Client: Which surface of the target does this nanobody cover? The target is a secretion system C-terminal sorting domain-containing protein from Aquipluma nitroreducens, possibly just one domain of it.

The target sequence: MSQKDGALVSGIITENQTFFIKKIFPNPVKDIVTVDVNTVSSGNIQVSLYNILGTEVKKFEPIYLSQGEQQFQLDLSILKQGIYILKVNMSGQVFSQVVKKS

The starting nanobody: EVQLLESGGGLVQPGGSLRLSCAASGRTSDTGLMGWFRQAPGKGREFVATIFWDDGFTYYGDSVKGRFTISRDNSKNTAYLQMNSLRAEDTAVYYCAARRLPGKYESGVGGPFYWGQGTQVTVSS

In silico complex, binder last:
């Protein structure tokens, strides 16, 4: 019988969390957005942007991050003004947040 | 589930004004983003305007910027589209739309759009 919990509720941080987004700024953003992240271990992180219809409009090259507190930048300068959904994926875990491009 | 009830469409002369309303009911936590799209005969659906429910932040399509204003009344769960300086090319069916925005550690990009039935706007002399 398993005695573990923590992975059973959708949208709740689980004991297998591999990264934590601390801040995404500026928002609204003109060109460059900065992501503050804390990773449990080193590895590649995948970042994409989706429009409000759910279509992927930008897929960034994978970003290698060391363990611990890291910061990386995303260049949004080619995107039109609008509302996008930023999706960050590392080791199968996903974080999403609205980004307002001005 | 969200139901969207549109009103305010009609016939108006060039240069005139109309105000569209869209009242949301049901699961209003799913209306984090509300707005309008429009579809003219023989064309695809075109983005018109959106408003963020939480902070009132707005975006407009290029063809309507400066002429249309989107707003909200949180107490009535209602969004409004004030359309000024109307032109013949604004003639279309206007669809209210709403969607849920994703939670931070949610695996999707939010819910799908909910759509109203559409209201006809005709700009004609």
């Amino acid at each position: 019988m398993s005695q573990k919990d923590g992975a059973l509720v959708s949208g709740i941080i689980t004991e297998n969390q591999t990264f934590f987004i601390k801040k995404i700024f500026p928002n609204p953003v003109k060109d460059i957005v900065t992501v503050d992240v804390n990773t449990v271990s080193s590895g590649n992180i995948q970042v994409s942007l989706y429009n409000i219809l759910g279509t992927e409009v930008k897929k960034f090259e994978p970003i290698y991050l060391s363990q611990g507190e890291q910061q990386f930048q995303l260049d949004l300068s080619i995107l039109k003004q609008g509302i996008y959904i930023l999706k960050v994926n590392m080791s199968g875990q996903v974080f999403s947040q609205v980004v307002k491009k001005s | 589930e969200v139901q969207l009830l549109e009103s305010g469409g009609g016939l108006v002369q060039p240069g005139g004004s109309l105000r569209l309303s869209c009242a949301a009911s049901g699961r209003t936590s799913d209306t984090g983003l509300m707005g309008w799209f429009r579809q003219a005969p023989g064309k695809g659906r075109e983005f018109v305007a959106t408003i963020f429910w939480d902070d009132g932040f707005t975006y407009y399509g290029d063809s309507v910027k400066g002429r249309f204003t989107i707003s909200r009344d949180n107490s009535k769960n209602t969004a409004y589209l004030q359309m000024n300086s109307l032109r013949a090319e604004d003639t279309a069916v206007y669809y209210c739309a709403a969607r849920r925005l994703p939670g931070k550690y949610e695996s999707g990009v939010g819910g799908p759009f909910y759509w109203g039935q559409g209201t006809q706007v005709t700009v004609s002399s």

Consultant: It covers a face of strands bearing the target's Ile83, Ile85, Phe95, Val98 and Lys100, along with loops bearing Pro28, Ile52 and Leu53. Numbering is sequential along each chain and follows no antibody scheme. All structures and outcomes here are computed predictions, with no binding measurements behind them.

Client: What does p.Tyr59Thr do in the binder's CDR2?

Consultant: It is predicted to strengthen binding. Tyrosine lies against the target's Gln81, Gly82, Ile83, Lys100 and Lys101, hydrogen bonding to the backbones of Gly82 and Lys101, while threonine touches only Gly82. Meanwhile, binder Leu33 and Phe57 take over from Phe52 against target Ile83, so a smaller residue may let its neighbours settle better. This variant becomes the parent sequence, on which further mutations are made and judged.

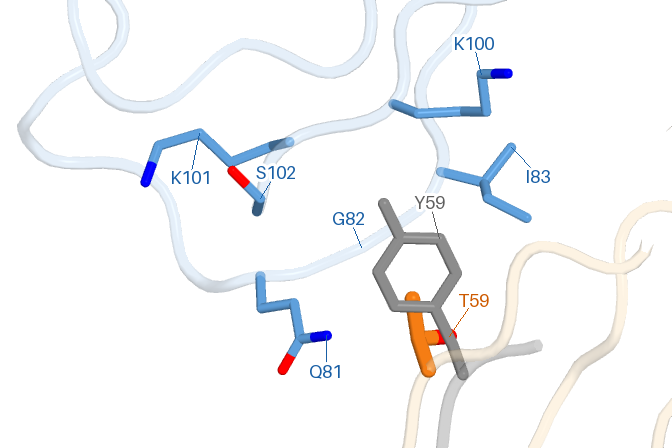
The p.Tyr59Thr site, with the old side chain gray, the new one orange, and target residues including Gly82 and Ile83 blue. In every panel, a dashed line is a polar contact in that particular model; a bond that most other predictions lack is treated as absent in the text.

Client: And p.Phe57Glu, close by?

Consultant: Binding is predicted to weaken greatly. Phenylalanine rests on the target's Pro28, Ile83 and Lys100, whereas the glutamate variant has no reliable modelled placement. A charged group probably substitutes poorly for that nonpolar packing, even near a lysine. Phe57 stays.

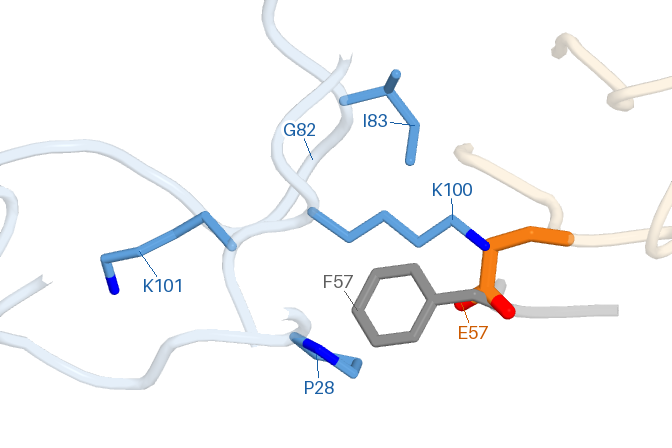
The p.Phe57Glu site beside target Pro28, Ile83 and Lys100.

Client: How does p.Phe52Leu/p.Ser107Tyr fare?

Consultant: The pair is predicted to strengthen binding and is carried forward. Leu52 keeps phenylalanine's contacts with target Val98 and Lys100 and adds Ile83. In CDR3, where serine only grazes target Val94, Tyr107 lies against it and hydrogen bonds to the target's Gly92 backbone. Binder Gly108 loses its bond to target Ser96. Better packing at either site could explain the gain.

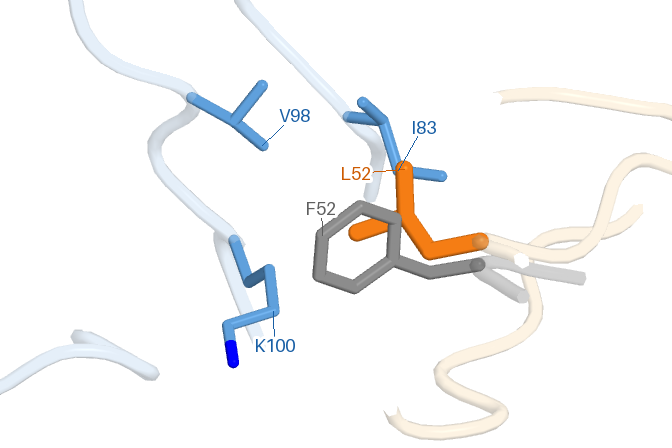
The p.Phe52Leu mutation with target Ile83, Val98 and Lys100.

Client: What about p.Phe57Val?

Consultant: It is predicted to weaken binding sharply and is dropped. Valine retains target Lys100 but loses Pro28 and Ile83, suggesting that hydrophobicity without the ring's reach is insufficient.

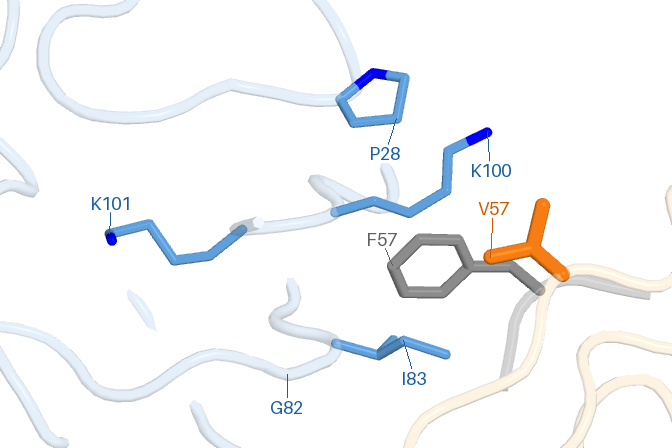
The p.Phe57Val site facing target Pro28, Ile83 and Lys100.

Client: What happens with p.Leu101Asp in CDR3?

Consultant: Much weaker binding is predicted, so leucine stays. Leucine sits against target Val98, which aspartate hardly reaches. The binder shifts, and its Lys104 loses both contact with target Phe95 and a backbone hydrogen bond to Ser96. A charge beside this nonpolar spot probably unsettles the loop.

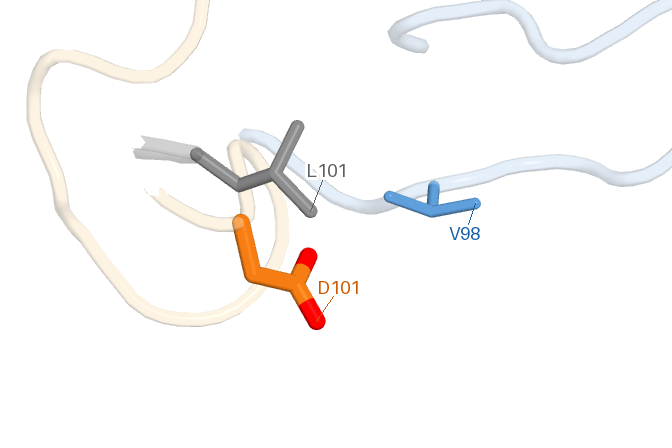
The p.Leu101Asp mutation next to target Val98.

Client: And p.Tyr107Thr?

Consultant: Predicted binding is essentially unchanged, and the parent sequence keeps tyrosine. Threonine gives up the bond to target Gly92 and only skims Val94 and Lys87, while binder Val109 gains contact with target Ile85. Either that compensates, or tyrosine's contacts contribute little.

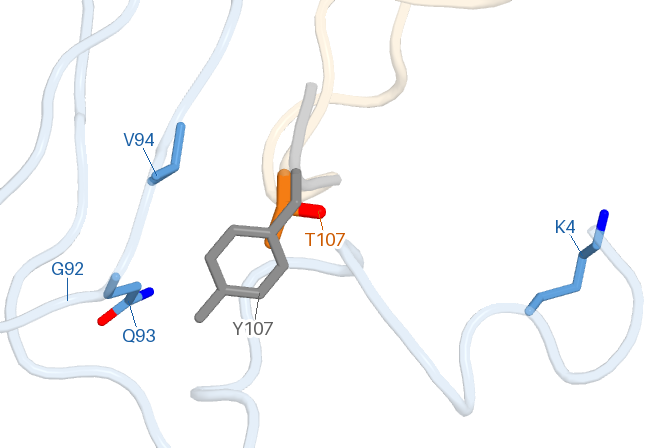
The p.Tyr107Thr site with target Gly92, Gln93 and Val94.

Client: What comes of p.Arg99Lys?

Consultant: This mutation is predicted to strengthen binding and joins the parent sequence. Arginine hydrogen bonds to the backbone of target Ile52, whereas lysine merely brushes Ile52 and Ile85. Elsewhere, the backbone of binder Glu106 gains bonds to target Lys87 and Ser96, and binder Val109 meets target Gly54, though binder Tyr105 loses its bond to target Ile21. Lysine may let CDR3 seat better while preserving the charge.

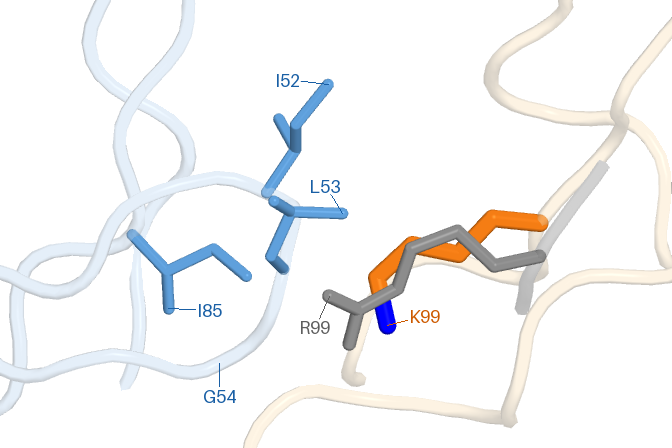
The p.Arg99Lys mutation near target Ile52, Gly54 and Ile85.

Client: What is the effect of p.Gly32Asp in CDR1?

Consultant: It leaves predicted binding about level and is not adopted. Neither residue makes lasting contact with the target, which probably explains the indifference.

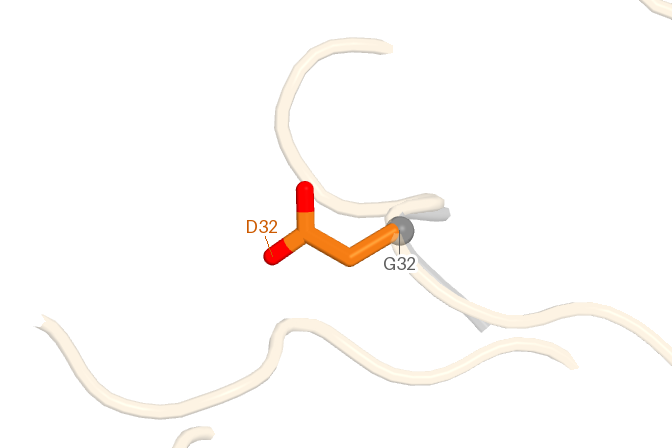
The p.Gly32Asp site, with no target residue near enough to draw.

Client: How about p.Thr59Tyr/p.Lys104Glu/p.Tyr107Ser?

Consultant: Together they are predicted to weaken binding, so the parent sequence stands. Tyr59 touches target Gln81 and Gly82, where threonine touches Gly82 and Ile83. Glu104 preserves lysine's contacts with target Phe95 and Ser96, but Ser107 lets go of target Gly92 and Val94. Binder Glu106 also loses its bond to target Lys87. The cost cannot be assigned to any one mutation.

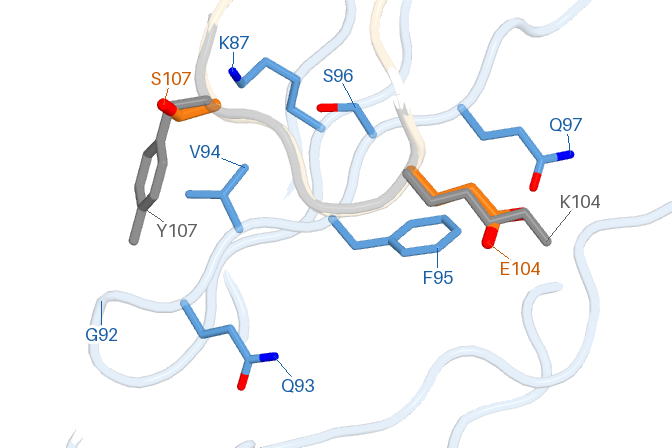
The p.Lys104Glu/p.Tyr107Ser sites along target Gly92, Val94, Phe95 and Ser96.

Client: And p.Phe57Tyr/p.Leu101Phe/p.Gly108Gln?

Consultant: The prediction is weaker binding, and none is kept. Tyr57 still meets target Pro28, Ile83 and Lys100, and Phe101 still meets target Val98. Gln108, however, lacks glycine's backbone bond to target Lys87. Despite some new contacts elsewhere, binder Pro102 leaves target Ile85, and binder Asp62 loses its salt bridge to target Lys80. Extra bulk in CDR3 may be responsible, but the mutations are not separated.

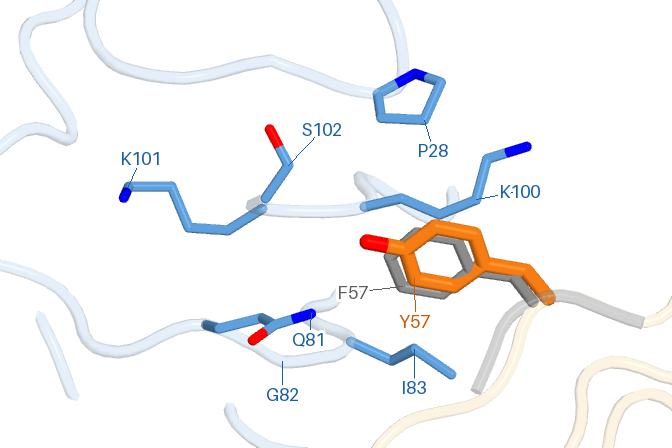
The p.Phe57Tyr mutation among target Pro28, Ile83 and Lys100.

Client: What does p.Phe57Pro do?

Consultant: Proline is predicted to weaken binding severely and is discarded. Like valine, it keeps target Lys100 while losing Pro28 and Ile83. It may also constrain the CDR2 backbone awkwardly.

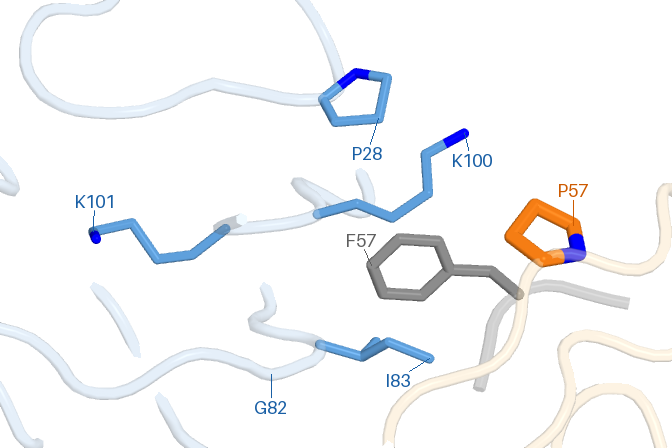
The p.Phe57Pro site with target Pro28, Ile83 and Lys100.

Client: And p.Leu101Val?

Consultant: Binding is predicted to weaken, so leucine remains. Both side chains touch target Val98, and only the contact between binder Val109 and target Gly54 disappears. The contacts explain little here, though leucine's extra length may position the loop better.

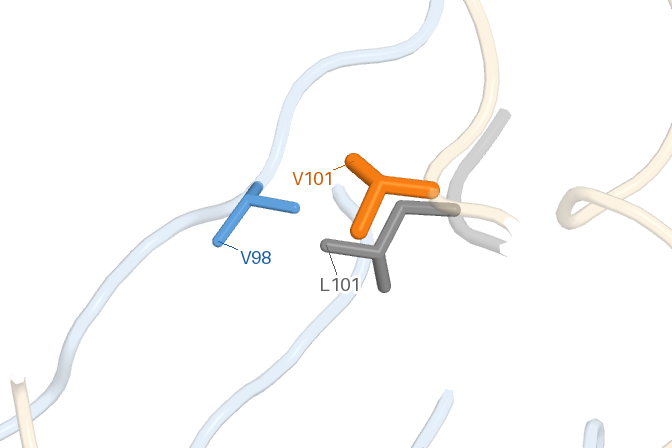
The p.Leu101Val mutation beside target Val98.

Client: How does p.Leu52Pro/p.Lys99Arg/p.Phe113Leu compare?

Consultant: This variant is predicted to weaken binding greatly and is set aside. Pro52 keeps target Ile83 but loses Lys100, and Leu113 keeps target Leu53 but loses Ile52. Arg99 regains its bond to target Ile52, while binder Glu106 loses its bond to target Lys87. Reduced packing plausibly outweighs the gains, which include a salt bridge from binder Asp54 to target Lys100, but no single cause is isolated.

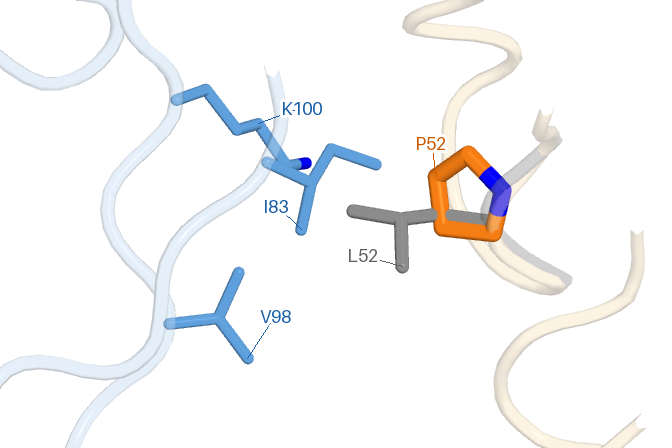
The p.Leu52Pro site near target Ile83, Val98 and Lys100.

Client: What about p.Phe57Ile/p.Gly103Asn?

Consultant: A large weakening of binding is predicted, and the parent sequence stands. Ile57 reaches target Lys100 but misses Pro28 and Ile83, while Asn103, like glycine, scarcely meets target Ser96. Binder Glu106 and Gly108 lose their backbone bonds to target Lys87. Losing the ring fits the earlier pattern, although asparagine may contribute.

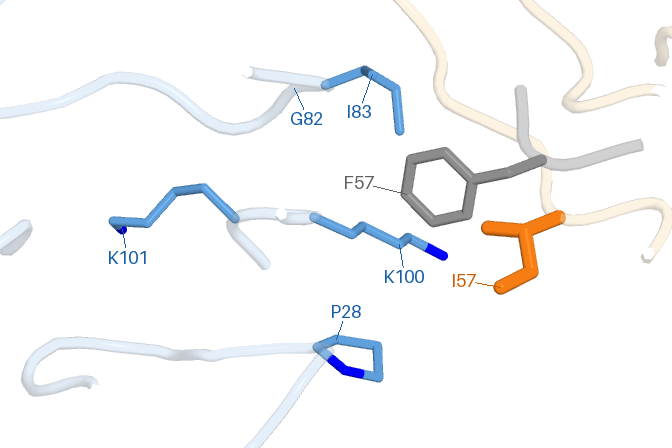
The p.Phe57Ile mutation facing target Pro28, Ile83 and Lys100.

Client: And p.Gly32Asp/p.Asp54Ser/p.Lys104His?

Consultant: The combination is predicted to strengthen binding and becomes the parent sequence. Binder positions 32 and 54 have no persistent target contact before or after. His104 keeps lysine's contact with target Phe95 and its backbone pairing with Ser96, and adds a hydrogen bond to that serine's backbone. Binder Leu33 and Thr59 lose target Ile83. The new bond may help, but although p.Gly32Asp alone is about neutral, the other mutations are never isolated.

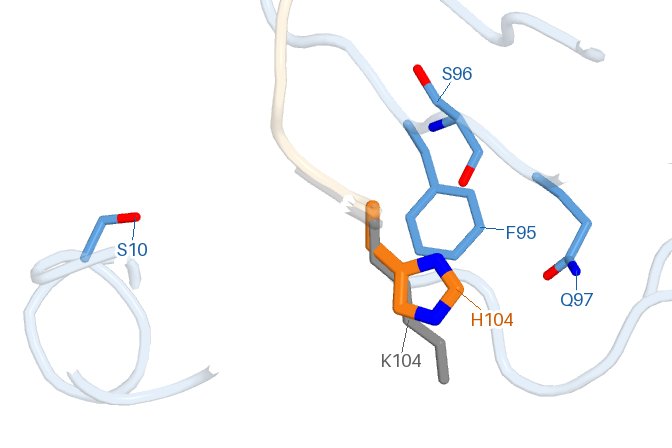
The p.Lys104His site beside target Phe95, Ser96 and Gln97.

Client: What happens with p.Leu33Thr in CDR1?

Consultant: It is predicted to weaken binding by a wide margin and is not kept. Leucine rests against target Ile52, whereas threonine only grazes Ile83, and binder Phe37 also loses target Leu53. A shorter, polar side chain probably covers this hydrophobic loop poorly.

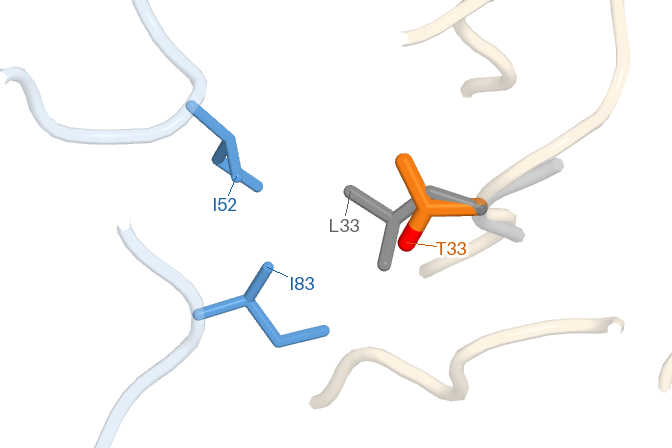
The p.Leu33Thr mutation with target Ile52 and Ile83.

Client: Which design comes out best overall?

Consultant: The one carrying p.Gly32Asp/p.Phe52Leu/p.Asp54Ser/p.Tyr59Thr/p.Arg99Lys/p.Lys104His/p.Ser107Tyr. It is predicted to bind far more strongly than the starting nanobody, with a confidently modelled interface.

Its sequence: EVQLLESGGGLVQPGGSLRLSCAASGRTSDTDLMGWFRQAPGKGREFVATILWSDGFTTYGDSVKGRFTISRDNSKNTAYLQMNSLRAEDTAVYYCAAKRLPGHYEYGVGGPFYWGQGTQVTVSS

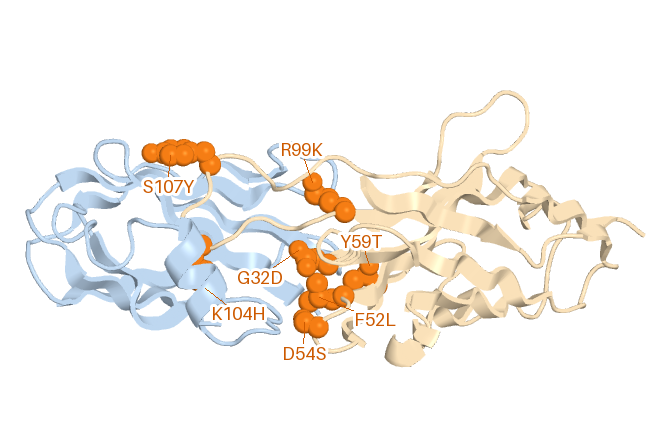
The whole final complex, with the target pale blue, the binder pale orange, and side chains that differ from the start as orange spheres.

Client: So what does this target want from a binder?

Consultant: The predictions favor hydrophobic side chains long enough to cover its nonpolar patches. The clearest cases are binder Phe57 on target Pro28, Ile83 and Lys100, binder Leu101 on target Val98, and binder Leu33 on target Ile52. Binder Phe37 and Phe113 cover target Leu53, while binder Asp55 and Asp62 form salt bridges with target Lys100 and Lys80, respectively, though none of these is varied alone.

They also favor threonine over tyrosine at binder position 59, lysine over arginine at 99, and a CDR3 whose backbone bonds to target Lys87 and Ser96. Binder Leu52, Ser54 and His104 have support only in combinations, and positions 32 and 107 tolerate the single changes tried. The predictions argue against removing the ring at binder position 57, shortening or charging 101, and putting a small polar residue at 33.